Substitutions in a minibinder against a Rikenellaceae protein

The target was a carboxypeptidase regulatory-like domain-containing protein from Rikenellaceae.

Target sequence: MRKLLLLFLFLGGAVFAGAREQWVTGHVFIRSTMQAMPFASVWLLDPQTGEPEYAAFTSVDGWYDFGNVEMDRAYLLKVTAPGCETVTKKIKPRYDANVQPNITCNIALERTPDAGMLMPAAMYVPAEIAPDAVTIEDVYGHIPGVIYEDGFFTDANGANVRILFNGYVMYSSSYEELCELVTAKDIVSIDYYDLSDTDSPYYAGVLDFRINIPGNDALAITEPLMENPSWDI

Starting binder sequence: MYEAFKRLSNKNKVKIVEFFSNNRTLIISLMKEANATGDKEKQISKVAEILKKSVPDLSIEELKEVLETLFADFLDQ

Predicted starting complex, target first:
């Protein structure tokens, strides 16, 4: 009895002293539609056994959140969603007290092979639709076919339209930082994707603002401006 | 959004995510039915009873709380 208790305390102490944890999160979206994928299943698997060690769902905005994950070891990040091919990404999160508090790993899902690539129904250039715009927000009221009021976009039928920046959802702090870095001149195009013929439960359309940050060509669809997740619920 | 889910052990989170992944078509159908009828509580109870078989360590009440949190984001859009 006493020997087993001491063993338990020793193992507990070693685990406490040796285990370092850091938050792991990311965004899942469908590449062909640019739509966030809510309610996707996301796992961290042991690469040797295939056993899931962490699991989460994506939120309505497509963000998954594992919380604190044991660092400095390898995992297979697996994401599945209906009508999409399974995505698996090898990750090895390393603890770093100087980095943002979260490891961010964004995943684009591919529709099954018979899914077509969604093309923009319209593409706009700020110089043509809003020649006097200085800020990116100055452009918002000038986009044909949508109405911008009180921070929200709707289509002509009053249905919700989602905005993306280089394919990513930007939440309050990331959005504010983006607005400080870029102006209307940095918008390459504003691509409108019509989702009215899809089984989208949330949006009738998507406006994707394609932005080129001068001196930083790394702002690609798979590389968010901020790697922090949105504020969790 | 998912506070009840986030408080679960990783073992039980894995079981819940596996259940939904294996039963996604059923769950989506039940969510659409809840939206069409407005009877959210009935559909949550149905899913909780089924989910109990896969996650026996949680009570029906705990499972309903998790499901209510998850479905609220889908049903109250």
């Amino acid at each position: 009895m006493r020997k087993l208790l001491l063993l338990f305390l020793f193992l507990g102490g070693a685990v406490f002293a040796g285990a370092r944890e850091q938050w792991v999160t990311g965004h899942v979206f469908i590449r062909s539609t640019m739509q966030a994928m809510p309610f996707a299943s996301v796992w961290l698997l042991d690469p040797q056994t295939g056993e899931p060690e962490y699991a989460a769902f994506t939120s309505v905005d497509g963000w998954y959140d594992f919380g604190n994950v044991e660092m400095d070891r390898a995992y297979l990040l697996k994401v599945t969603a209906p009508g999409c091919e399974t995505v698996t990404k090898k990750i090895k999160p390393r603890y770093d007290a100087n980095v943002q508090p979260n490891i961010t790993c964004n995943i684009a899902l591919e529709r099954t092979p018979d899914a077509g690539m969604l093309m923009p129904a319209a593409m706009y250039v700020p110089a043509e639709i809003a020649p006097d715009a200085v800020t990116i927000e100055d452009v918002y009221g000038h986009i044909p076919g949508v109405i911008y009021e009180d921070g929200f976009f709707t289509d002509a039928n009053g249905a919700n339209v989602r905005i993306l920046f280089n394919g990513y959802v930007m939440y309050s702090s990331s959005y504010e930082e983006l607005c400080e870095l870029v102006t209307a001149k940095d918008i390459v195009s504003i691509d409108y994707y019509d989702l009215s013929d899809t089984d989208s439960p949330y949006y009738a359309g998507v406006l994707d603002f394609r932005i080129n940050i001068p001196g930083n060509d790394a702002l690609a669809i798979t590389e968010p401006l901020m790697e922090n997740p949105s504020w969790d619920i | 959004m998912y506070e009840a889910f986030k408080r679960l052990s990783n073992k039980n989170k894995v079981k819940i995510v596996e259940f939904f992944s294996n039963n996604r078509t059923l769950i989506i159908s039940l969510m659409k039915e809840a939206n069409a009828t407005g009877d959210k509580e009935k559909q949550i109870s149905k899913v909780a009873e089924i989910l109990k078989k896969s996650v026996p360590d949680l009570s029906i009440e705990e499972l309903k709380e998790v499901l209510e949190t998850l479905f609220a984001d889908f049903l109250d859009q």

All structures and binding effects here were computed and would need experimental confirmation.

With F5->Q and F20->Q in place in trial 1, the binder was predicted to fall far short of its parent, the starting design. Binder F5 in helix 1 had packed against target A56 and F57, and F20 in helix 2 against target F39 and F57. The variant could not be placed reliably, probably because polar amides replaced aromatic surfaces poorly. Both substitutions were dropped.

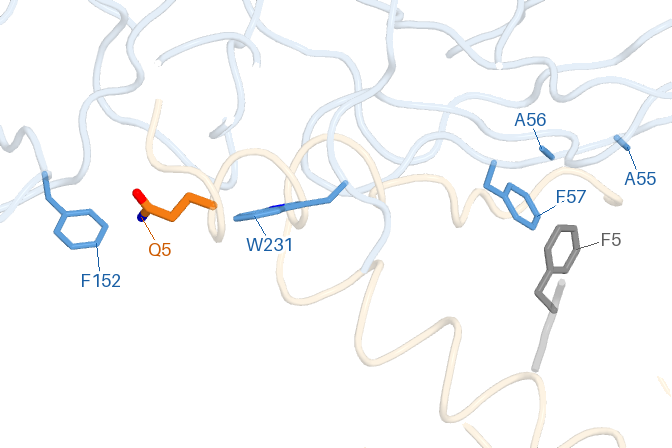
F5->Q near target A55, A56 and F57, with the old side chain gray, the new one orange and target residues blue. Each close-up shows one of several predicted models, with close polar atoms joined by dashes; the text follows the consensus of the predictions, so the two can differ.

Trial 2 adopted L30->E in helix 2 and Q43->Y in helix 3, and the target was predicted to be held more tightly. Neither position touched the target consistently, before or after. The pose shifted and binder V14 gained packing on target Y54, so any benefit was presumably indirect. This variant became the parent.

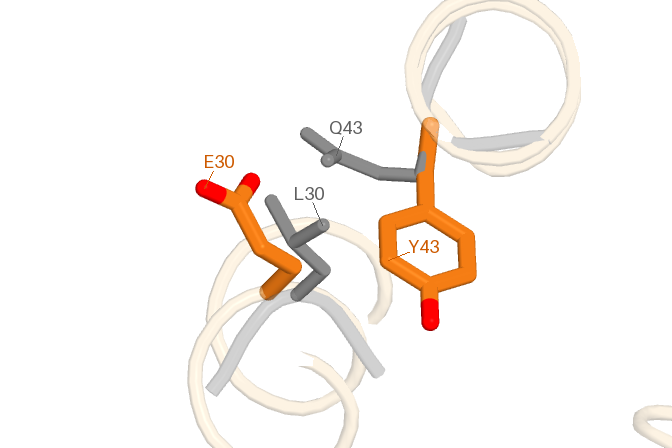
L30->E and Q43->Y, with no target residue near enough to draw.

In trial 3, the helix 2 substitutions E18->L and R24->K reduced predicted affinity. Binder L18 packed on target W43, which the glutamate had only grazed. However, K24 lost the arginine's hydrogen bonds to target S41 and the F39 backbone, along with its packing on F39 and P82. Binder S21 also lost its bond to S41 as the pose moved. These losses may have outweighed the new packing, and the parent stayed.

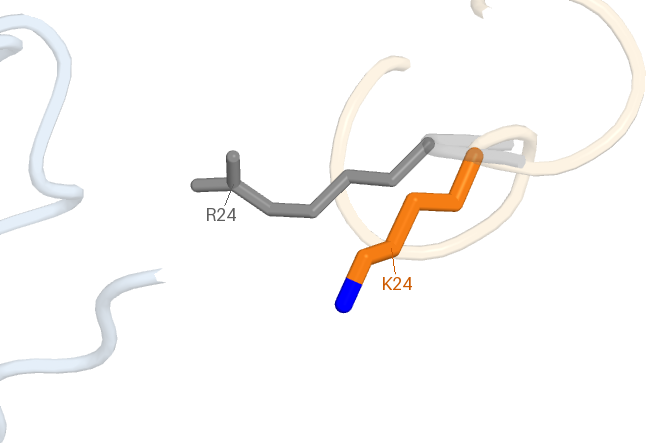
R24->K, with no target residue within drawing distance.

Swapping in E18->N and S21->W in trial 4 gave a stronger predicted binder. N18 formed a hydrogen bond with target W43. W21 gave up the serine's bond to target S41 but spread its large ring across W43, T80, A81 and P82. In the shifted pose, binder I28 reached target S200, while F74 left target P38 and R24 lost both hydrogen bonds. Those bonds thus seemed dispensable, perhaps because broader packing compensated. Both substitutions were carried forward.

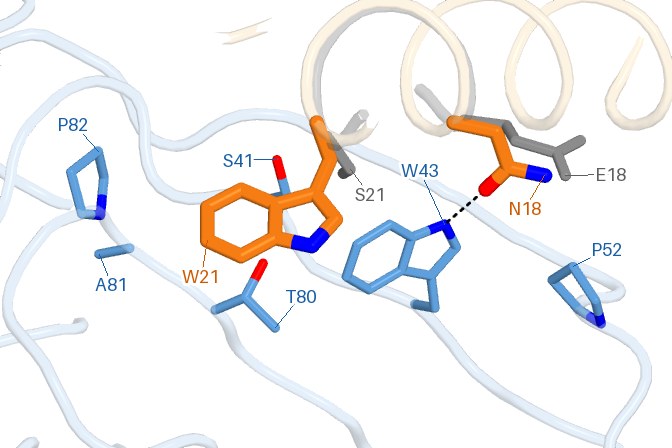
S21->W and E18->N beside target S41, W43, T80, A81 and P82.

When the binder underwent K32->R in helix 2 and Q77->I at its C-terminus in trial 5, the complex was expected to form about as readily. K32 had only brushed target L195, S196 and Y203, and R32 made no lasting contact, nor did either residue at 77. A pose shift traded the contact of binder I28 with target S200 for that of F74 with target P38, plausibly an even exchange. The parent was retained.

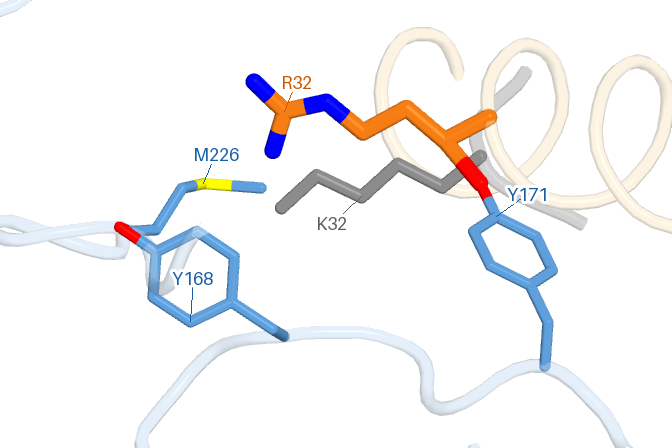
K32->R with target Y168, Y171 and M226.

With F5->L and the helix 2 substitution A36->L, the trial 6 binder underperformed the parent in prediction. L5 still met target F57 but lost A56, suggesting that leucine covered less of this strand. L36 lost the alanine's marginal contact with target N157. The pose also moved, separating binder I28 from target S200 and P201, and binder F71 from target F39. Neither substitution was kept.

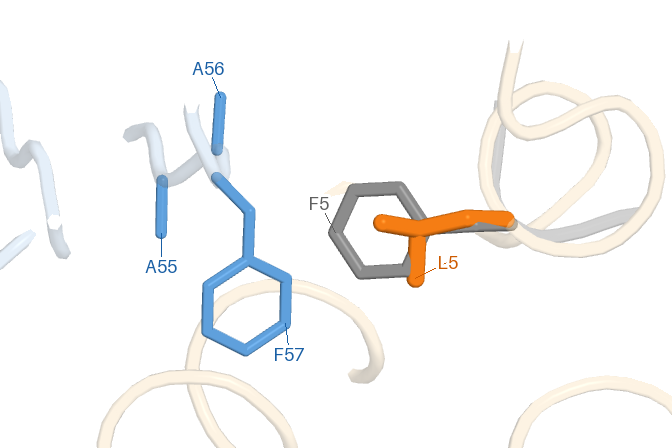
F5->L next to target A55, A56 and F57.

Trial 7 introduced V14->H and I28->V in helix 2, and the modelled hold on the target became far weaker. V14 had nestled against target P52, Y54 and A55, and I28 against target S200 and P201. No trustworthy pose emerged. A bulkier, polar histidine may have fitted badly, or valine may have been too short at 28. The pair was discarded.

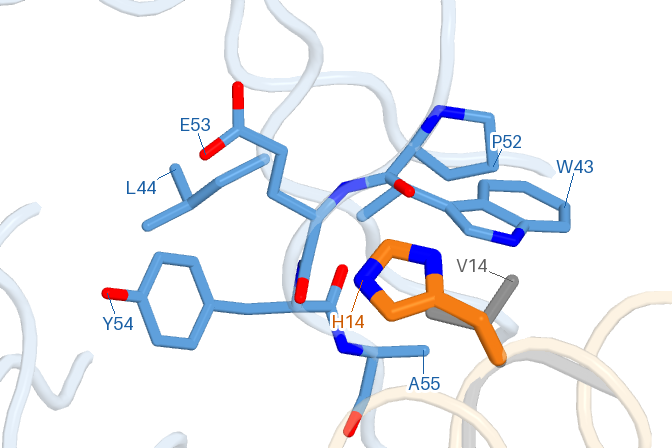
V14->H among target W43, P52, Y54 and A55.

In trial 8, Y2->Q in the N-terminal loop and N22->E in helix 2 enhanced predicted affinity. Y2 had hydrogen-bonded to the backbone of target T58 and packed on S59, whereas Q2 bonded to the backbone of F57. The flexible amide may have suited that strand better, although position 22, with no stable contact in either form, could have contributed indirectly. This became the new parent.

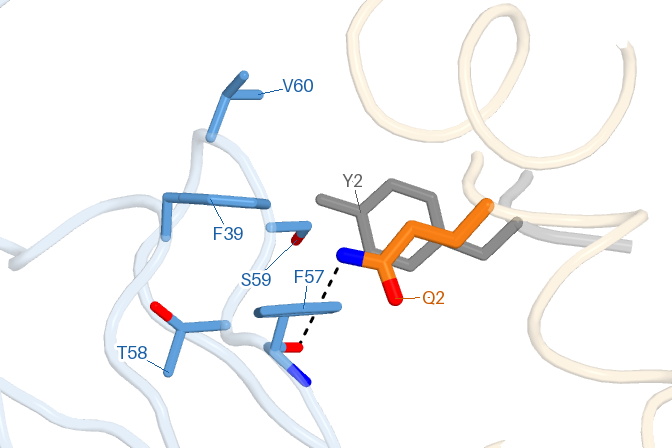
Y2->Q alongside target F57, T58 and S59.

Swapping in W21->S and K32->I in trial 9 left a weaker predicted binder. S21 kept target W43 but lost T80, A81 and P82. In this parent, K32 had bonded to the backbone of target T198 and packed on P201, whereas I32, lacking a side-chain donor, merely skimmed target R162. The pose shifted, with binder I28 leaving target P201 and F74 leaving target Y202 and Y203. Binder R24 regained its hydrogen bonds and P82 packing, apparently too little compensation. The parent stood.

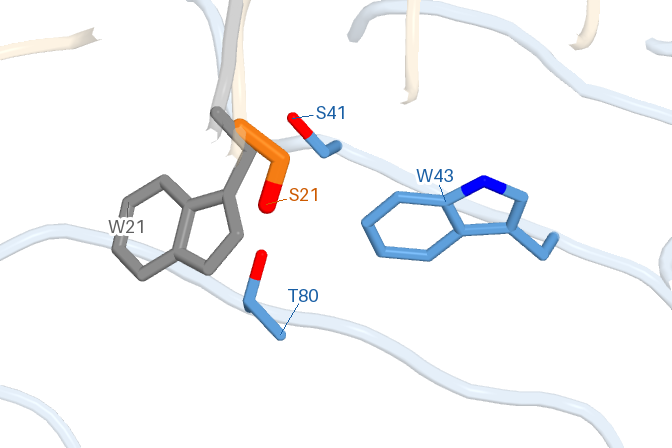
W21->S near target S41, W43 and T80.

After L70->N and F74->Y in helix 4 in trial 10, the complex was expected to form less readily. L70 had packed on target F57, but N70 only grazed F39. F74 had contacted target P38, V60, Y202 and Y203, while Y74 packed on F39 alone. Binder F71 gained target F57, and F20 lost target F39. Added polarity probably suited this largely nonpolar surface poorly, and both substitutions were set aside.

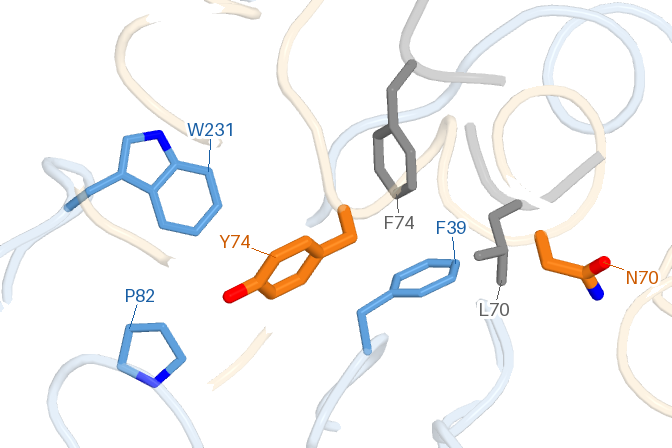
F74->Y and L70->N with target F39, P82 and W231.

With K32->T and L70->V in trial 11, the binder was predicted to trail the parent. T32 lost target T198 and P201 and scarcely reached Y202, while V70 packed on target F39 instead of F57. As the pose moved, binder I28 and F74 again lost their contacts with target residues 201 to 203. Both replacements may have been too short, and neither was retained.

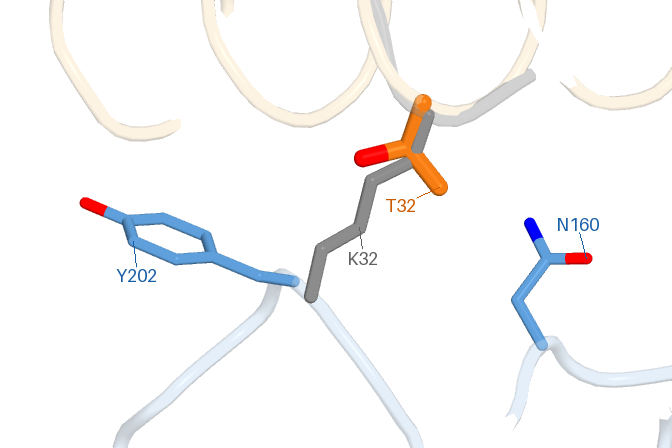
K32->T near target N160 and Y202.

Trial 12 combined W21->S with F74->T, and the target was predicted to be held more weakly. S21 again packed only on target W43. T74 made just glancing contact with target F39 and V60, losing the phenylalanine's reach to P38, Y202 and Y203. Removing two large rings probably buried less surface, though their separate costs were unresolved. The parent was unchanged.

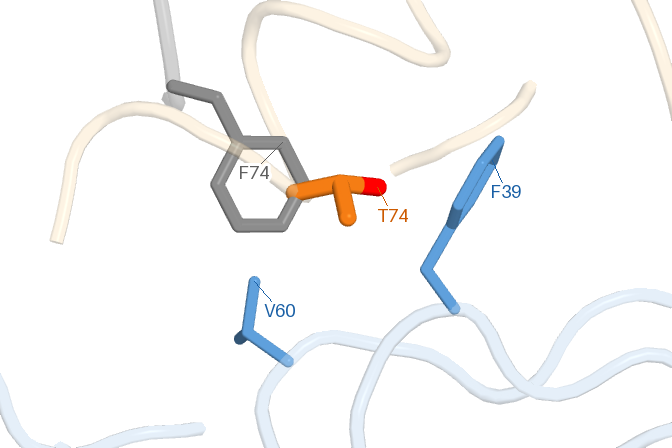
F74->T beside target F39 and V60.

In trial 13, K32->R and Q77->D were roughly neutral for predicted affinity. R32 bonded to the backbone of target S200, replacing the lysine's contacts with T198 and P201, so another long hydrogen-bond donor seemed able to serve. D77 lost only a faint contact with target F152. The variant was not carried forward.

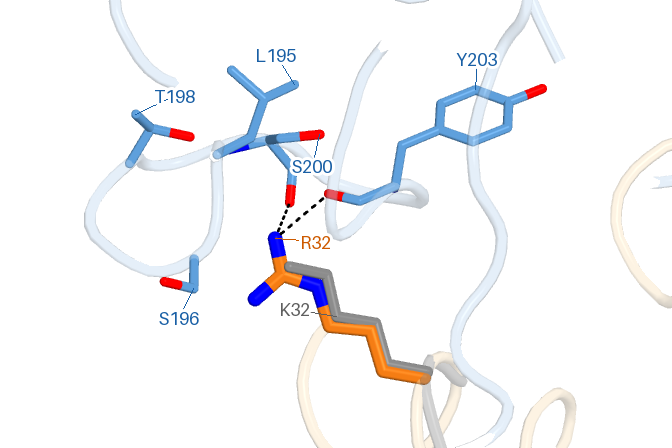
K32->R by target T198, S200 and Y203.

Swapping in V14->L and N18->W in trial 14 produced a far weaker predicted binder. L14 kept target P52, Y54 and A55 and added E53, but W18 lost the asparagine's hydrogen bond to target W43 and found no stable partner. The pose shifted, and binder F74 lost target Y203. Extra bulk may have unseated helix 2, although the contacts did not fully explain so large a drop. Both substitutions were dropped.

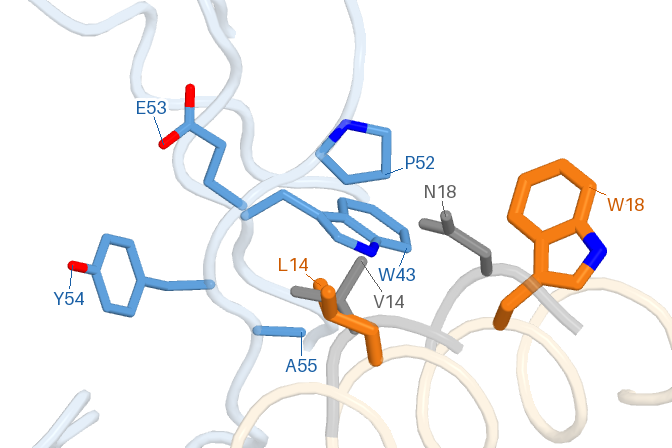
V14->L and N18->W facing target W43, P52, E53, Y54 and A55.

When the binder underwent N10->E and F20->M in helix 2 in trial 15, the complex was expected to form far less readily. N10 had rested on target Y54, and F20 on target F39 and F57. The variant's pose was too uncertain to assign contacts. A negative charge near target E53, the loss of the ring at 20, or both could have been responsible. The parent was kept.

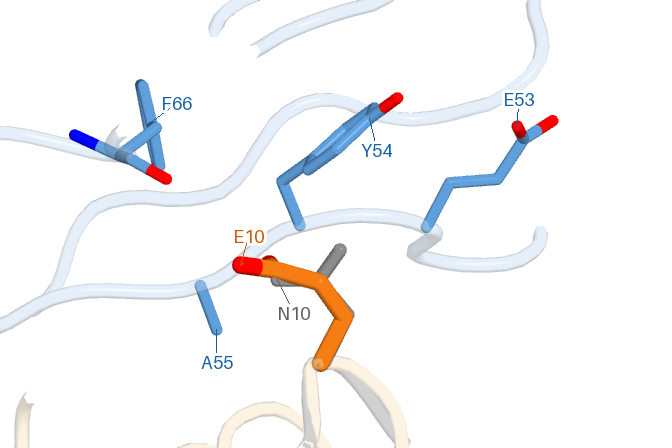
N10->E near target E53, Y54, A55 and F66.

The best design was that of trial 8, carrying Y2->Q, E18->N, S21->W, N22->E, L30->E and Q43->Y. It was predicted to bind far better than the starting design, with a confidently modelled interface.

Final binder sequence: MQEAFKRLSNKNKVKIVNFFWENRTLIISEMKEANATGDKEKYISKVAEILKKSVPDLSIEELKEVLETLFADFLDQ

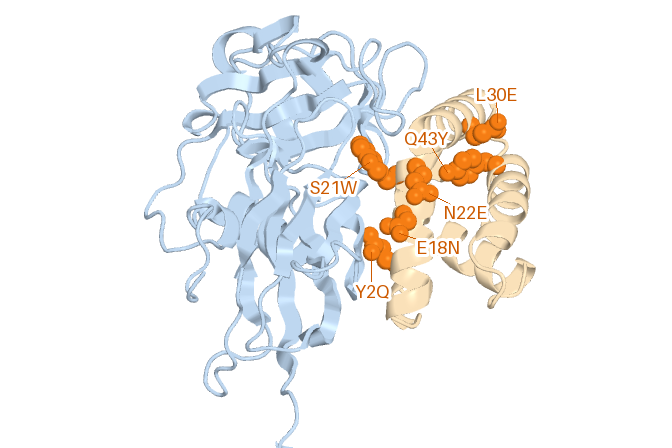
The final complex, with the target pale blue, the binder pale orange and side chains that differ from the start as orange spheres.

Overall, the predictions favored nonpolar coverage of target F39, W43 and the Y54 to F57 strand. Binder F5, I16, V17, F20, L70 and F71 supplied much of it, with a compact valine at 14 and a neutral asparagine at 10. They also favored large rings at binder 21, over target W43 and T80 to P82, and at 74, where phenylalanine bridged target P38, V60, Y202 and Y203. Amides at binder 2 and 18 provided hydrogen bonds to the target F57 backbone and W43. Binder I28, M31, N35 and a long basic residue at 32 engaged the target loop from T198 to Y202.

The predictions disfavored smaller or more polar residues at binder 5, 20, 21, 70 and 74, added bulk at 14 and 18, and short branched residues at 32. Since every trial changed two positions, these preferences remained inferences from pairs.